Researcher: The target is a gammaproteobacterial protein containing a threonyl-tRNA synthetase editing domain. Its site combines a helix face, a strand and a proline-rich loop.

The target sequence is: MKLLVFHAKSFRFEPEKRSSELGPEAPPPGSSEITDALVAFVHCEPRDANRRDAVIKQAVKYFEWLSRKRELSKFLLHSFAHLDEERAPPEVALDLLGTLAEQLRGKGFEVLETPFGWSLSWTLATPGHPHAKTFKVL

The starting binder, a nanobody numbered sequentially along its chain, is: QVQLVESGGGLVQAGGSLRLSCAASGITFSLYYMAWYRQDPGKQRALVARIYWGGLANYDDSVKGRFTISRDNAKNTVHLQMNSLKPEDTAVYYCNALYPYTGPSYWGQGTQVTVSS

This is the structural model for those sequences.
């Protein structure tokens, strides 16, 4: 699992095109925005299918550590299968993202998810400091 | 108003079966993650099964192979087929609906399942 995580001053998205049958048949209405949050672009890898519980546990620990270091308690999780040539099957990615979000919510974090199976327009505003982005391979 | 109404709970002998149903109203059902949770007295609610709008399902290890979650997006219903029931499955079962894009979550009132040995 590859994680590209931003400190977002704001992240706004809108569904534009259905890209998978795992997505809802109709788009979520309107646009959504989160502010002062950790926005994670999550690339699920083929090997994650064989270590599901372990990779989710590692991801939760990493996000908890980021939350403390950045003093941010809000997350947005975005499935982003473009950080490598190989990617998990869509069913695996949906399960990993959904379970990660649920476990973070269970720890008291505010967690938003982008609509899986929909291509989005989006905008991201980050502060101009070196800690505004991190990359982690789990 | 958002309402989730569970039904199908009751008393059953070990090895028996029950089918829980949850009727949802006041939401665009196909946009929600649907789940069943269960709660033992004095404990937190624990995930039993989750189903996404495309029909992909995930299960707690303790129920895998015995329970099946399903959803009917046309009828705004979610079901939990519970087979090979054990006394450890005794709990209040809750229907849950999560809107993942903004995060609101809704809960039913719960339905009691009691499995006698």

Modeller: The structures and the effect of every mutation are inferred by computation, with nothing measured.

Researcher: The first round is L98W in CDR3, where the binder's leucine rests against target R105. What happens?

Modeller: It is expected to reduce affinity greatly, so the starting design stays. The binder cannot be placed reliably, perhaps because tryptophan is too bulky for the space beside R105.

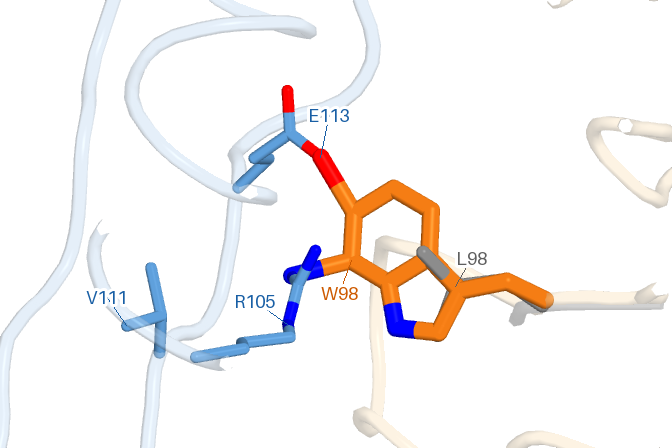
L98W is shown near target R105, V111 and E113, with the old side chain gray, the new one orange and target residues blue. Only one of the repeated predictions is pictured each time, with dashes for its possible hydrogen bonds; the discussion ignores those that don't recur across predictions.

Researcher: What about G54R+N58L in CDR2? The glycine grazes target E21 and L22, and the asparagine hydrogen-bonds to target D95.

Modeller: Predicted affinity falls sharply, and the pair is dropped. No dependable complex emerges. Leucine cannot make that hydrogen bond, and arginine may crowd the target loop, but their effects cannot be separated.

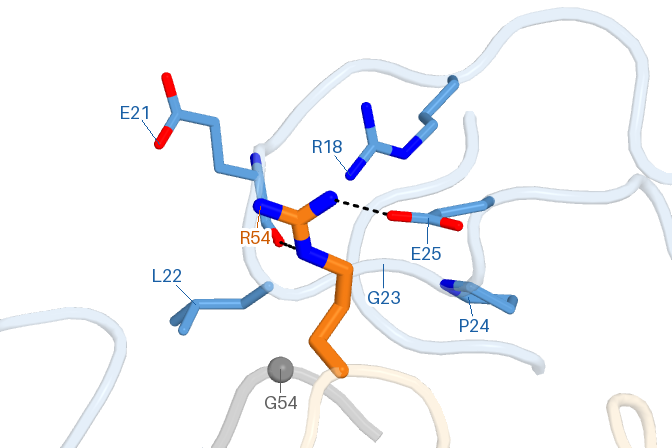
G54R is shown beside target E21, L22 and G23.

Researcher: Next is Y33N+G54Y. Binder Y33, in CDR1, lightly brushes target L94 and E113, while G54 again borders the target loop.

Modeller: This is expected to reduce affinity severely, so neither is kept. The binding arrangement is uncertain. Removing one ring could leave a gap, or adding the other could obstruct the loop.

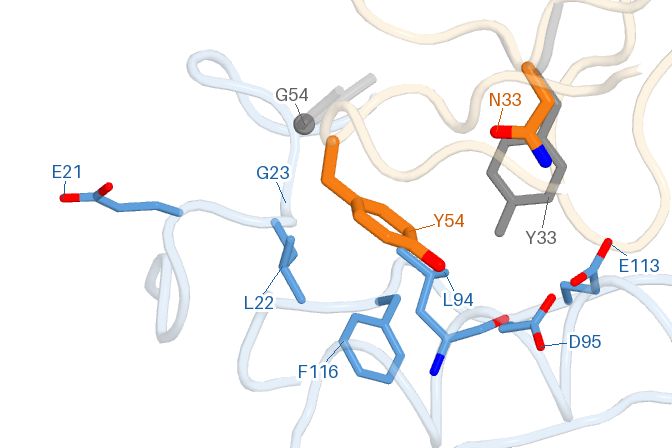
Y33N+G54Y is overlaid on the earlier pose, near target E21, L22, L94 and E113.

Researcher: In CDR3, binder Y101 lies against target P28, T114 and P115. How does Y101N fare?

Modeller: A large loss of affinity is predicted, and tyrosine stays. There is no trustworthy pose to inspect. Aromatic rings stack well against prolines, and a small amide probably cannot replace that surface.

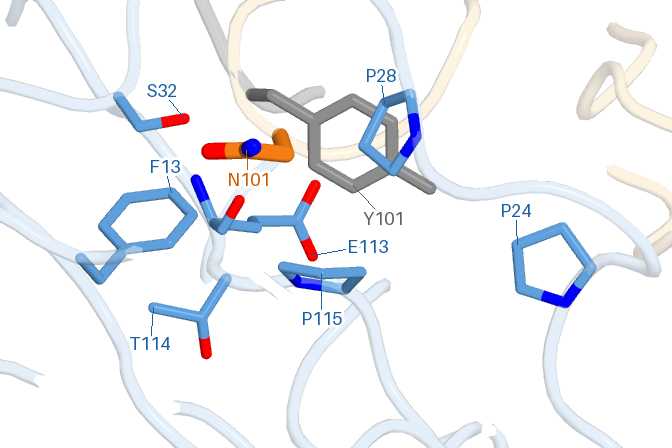
Y101N is shown with target P28, T114 and P115.

Researcher: And Y101D, replacing the same ring between those prolines?

Modeller: It is also expected to reduce affinity greatly and is set aside. The binder finds no convincing placement. Besides losing the ring, it would probably pay to bury a charge against a largely nonpolar patch.

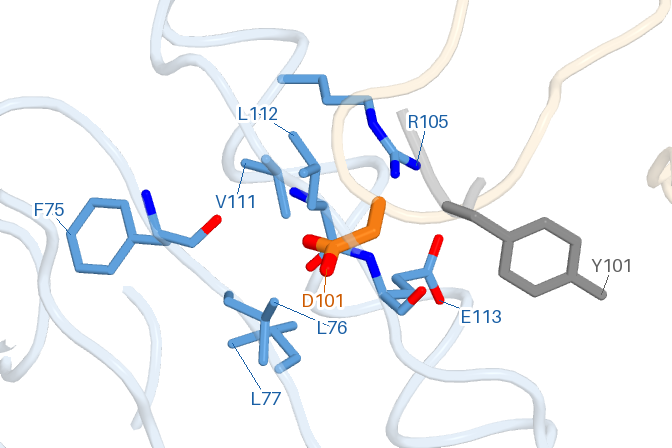
Y101D is overlaid on the earlier pose, with target R105, V111, L112 and E113 drawn.

Researcher: Consider L31N+W53Y. Binder L31, in CDR1, touches target P24 and P28. Binder W53, in CDR2, covers target G23 and P24 and hydrogen-bonds to the L22 backbone.

Modeller: Together they are expected to enhance affinity greatly, making this the best design so far. N31 still touches P24 and adds a hydrogen bond to the backbone of target A26. Y53 covers G23 and P24 without the bond to L22. Elsewhere, binder Y33 now leans on and hydrogen-bonds to target E113, and binder Y52 meets target D95. The smaller ring and new polar contact may let the whole face settle better, though neither mutation can be credited alone.

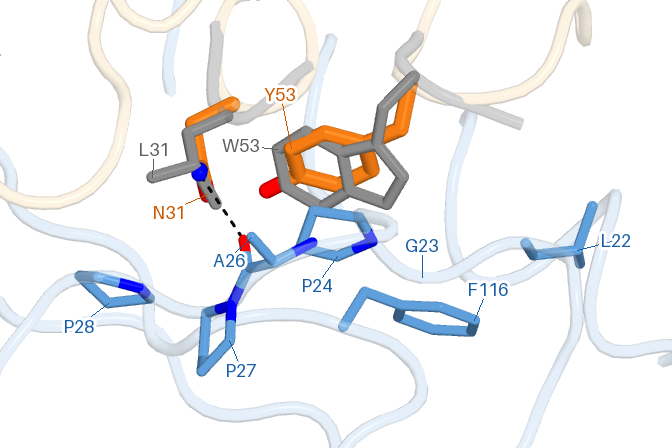
L31N+W53Y is shown along target L22, G23, P24, A26 and P28.

Researcher: On that new background, what does Y101Q do to the binder position facing target P28, T114 and P115?

Modeller: Modelled affinity drops steeply, so Y101 remains. Glutamine touches target F13 and P115 and hydrogen-bonds to the E113 backbone. However, binder N31 loses its bond to A26, and Y33 loses its hold on E113. With asparagine and aspartate also unfavorable, the ring seems to help seat the wider interface.

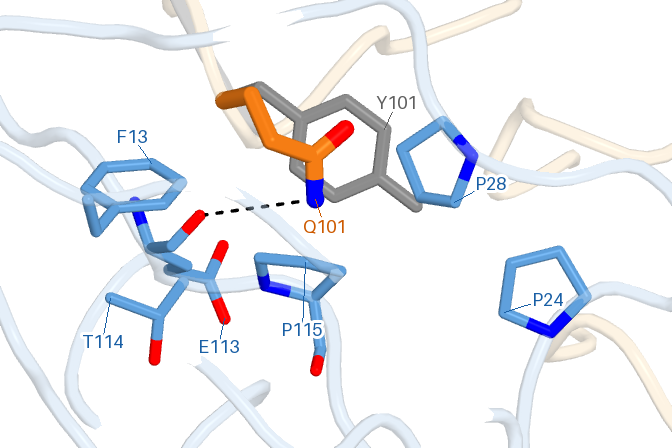
Y101Q is shown among target F13, P28, E113 and P115.

Researcher: Then N31D+Y53L. Binder N31 touches target P24 and bonds to the A26 backbone, while Y53 lies over target G23 and P24.

Modeller: The pair is expected to reduce affinity sharply and is discarded. The complex is too uncertain to read. Aspartate lacks asparagine's side-chain hydrogen-bond donor, and leucine lacks a flat face, so either could be responsible.

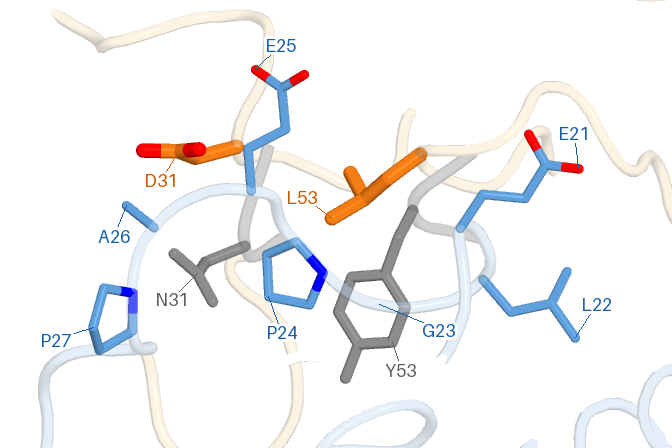
N31D+Y53L is shown near target G23, P24 and A26.

Researcher: What about G54A? In the best design so far, this binder glycine has no consistent target contact.

Modeller: Alanine is expected to enhance affinity, and it is carried forward. Its methyl group meets target L22, probably filling a small nonpolar space. Arginine and tyrosine may have been too large here, although each came with another mutation.

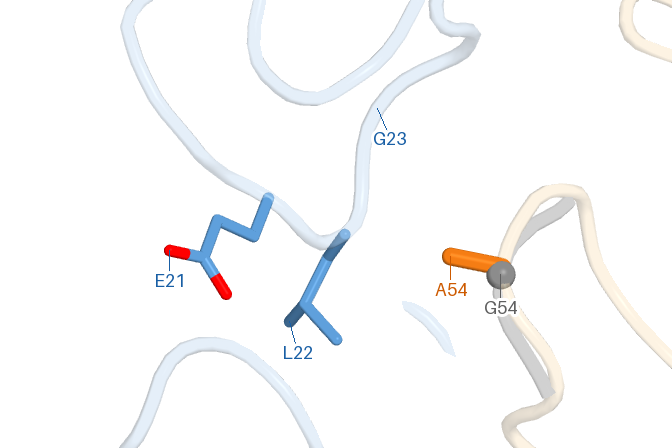
G54A is shown beside target E21, L22 and G23.

Researcher: N58T changes the binder asparagine that hydrogen-bonds to target D95. Does it matter?

Modeller: Predicted affinity is essentially unchanged, so N58 stays. Threonine bonds to both D95 and target R52. A small polar side chain seems sufficient, and the extra bond brings no evident benefit.

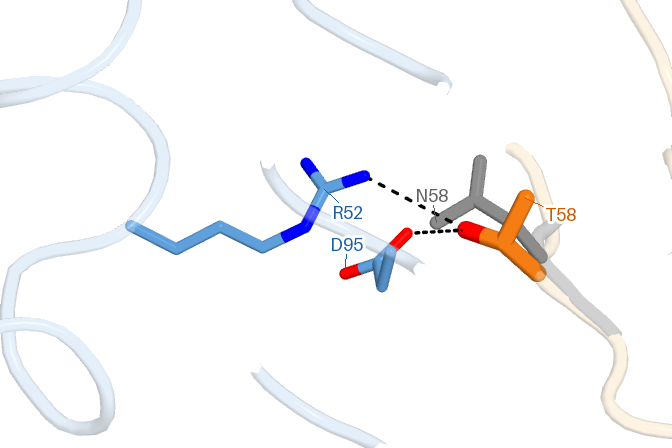
N58T is shown with target R52 and D95.

Researcher: How about Y53R, at the binder ring covering target G23 and P24?

Modeller: That is expected to reduce affinity by a wide margin, and it is not adopted. No reliable pose results. A flexible, charged side chain probably suits this glycine-proline surface poorly.

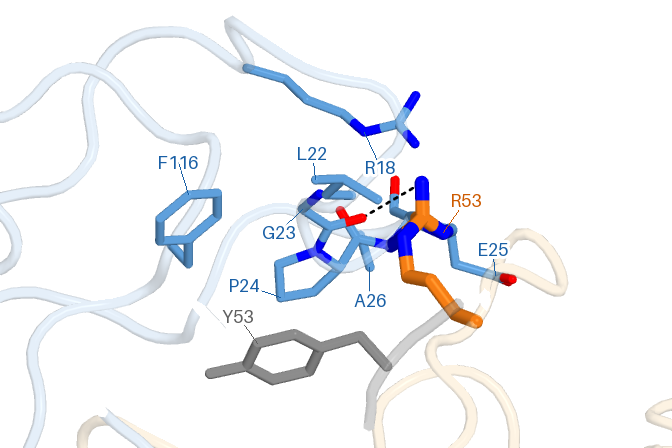
Y53R is shown near target L22, G23, P24 and E25.

Researcher: And Y53F, which removes the hydroxyl from that same ring over G23 and P24?

Modeller: The prediction is a large reduction in affinity, so tyrosine is retained. Phenylalanine still touches both residues, so the contacts do not explain the loss.

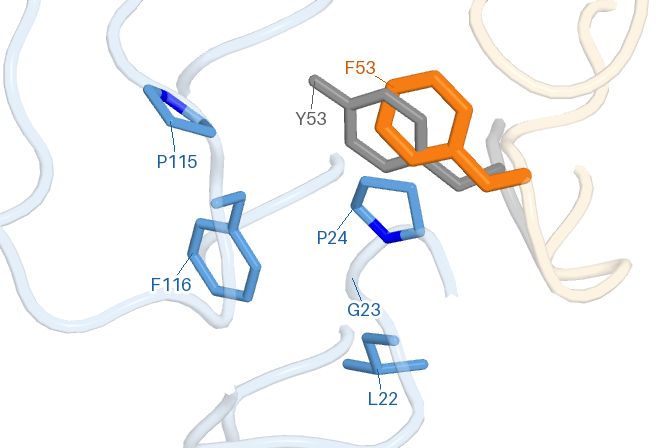
Y53F is shown with target G23, P24 and F116.

Researcher: P104V alters a binder CDR3 proline that makes no lasting contact with the target. What follows?

Modeller: It is expected to enhance affinity and joins the best design so far. Valine makes no steady contact either. An effect on CDR3 shape or flexibility is possible, but the contacts offer no explanation.

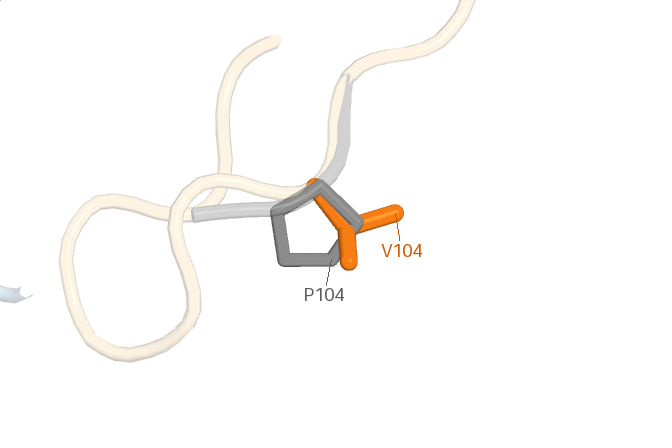
P104V is shown with no target residue close enough to draw.

Researcher: With V104 in place, what about S30G+Y53F? Binder S30, in CDR1, skims target P24, and Y53 still covers G23 and P24.

Modeller: Expected affinity holds about level, and the pair is not carried forward. Both positions keep their contacts, while binder N31 gains one with target P28. Phenylalanine is tolerated here despite its earlier cost. G30, V104 or both might compensate, so the hydroxyl's value seems to depend on context.

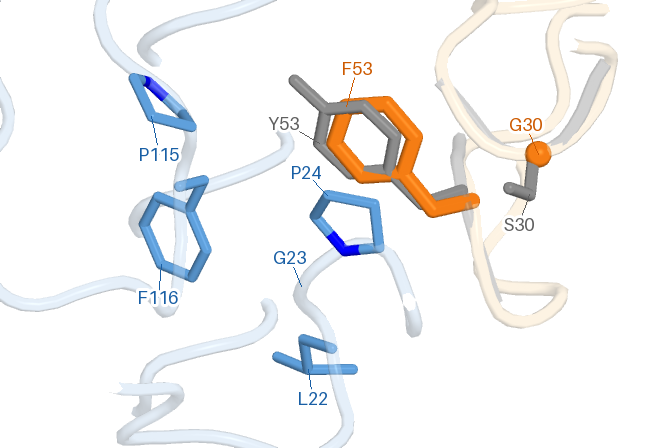
S30G+Y53F is shown near target G23, P24 and F116.

Researcher: Now L56E+P100R. Binder L56, in CDR2, sits against target E91 and L94. Binder P100, in CDR3, rests on target E113, and its backbone hydrogen-bonds to target R105 and the E113 backbone.

Modeller: These are expected to reduce affinity heavily, and both are left out. The binder's position becomes uncertain. Glutamate could repel E91, while losing proline could loosen the backbone that meets the strand. This round cannot distinguish the two.

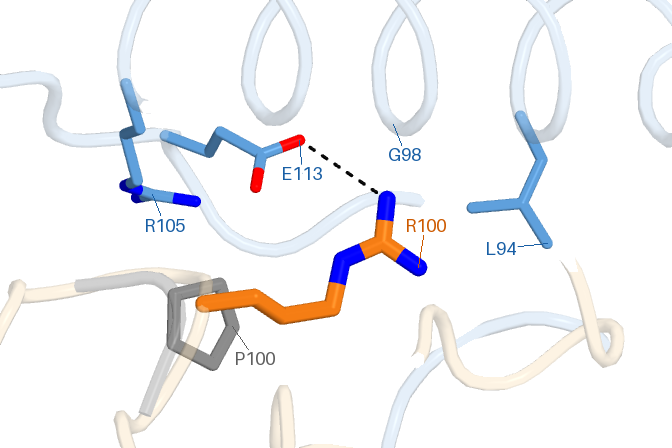
P100R is shown with target R105 and E113.

Researcher: Which design comes out best overall?

Modeller: The one carrying L31N+W53Y+G54A+P104V. Its interface is confidently modelled, and its predicted affinity is far above the starting design's.

Its sequence is: QVQLVESGGGLVQAGGSLRLSCAASGITFSNYYMAWYRQDPGKQRALVARIYYAGLANYDDSVKGRFTISRDNAKNTVHLQMNSLKPEDTAVYYCNALYPYTGVSYWGQGTQVTVSS

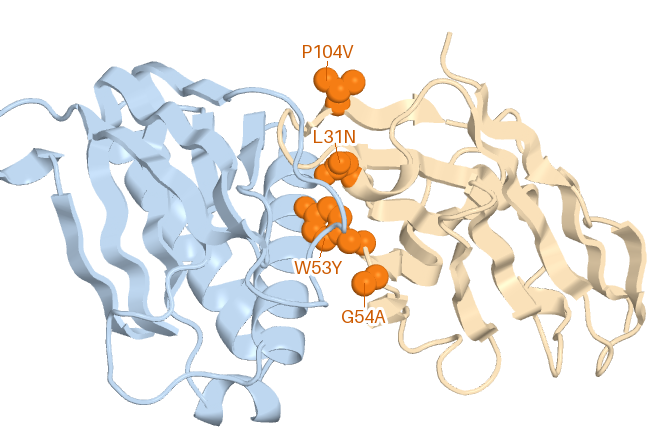
The final complex is shown with the target pale blue, the binder pale orange and the side chains from L31N+W53Y+G54A+P104V as orange spheres.

Researcher: What does this target want from a binder?

Modeller: Around the target's proline-rich loop, the predictions favor tyrosines at binder positions 53 and 101, a hydrogen-bonding asparagine at 31 and a small alanine at 54. At the strand, binder Y33 and P100 hold target E113. Along the helix, binder Y52, L56 and L98 supply packing, Y37 and R50 meet target E102, and asparagine or threonine at 58 bonds to target D95. Of these, Y37, R50 and Y52 are supported only by their modelled contacts. Away from the contacts, valine is favored over proline at binder position 104.

The predictions argue against tryptophan at binder position 98, arginine at 53 and smaller polar residues at 101, while phenylalanine at 53 is tolerated only in some settings. Bulk at 54 and charge at 31, 56 or 100 also look risky, though that evidence comes only from paired mutations.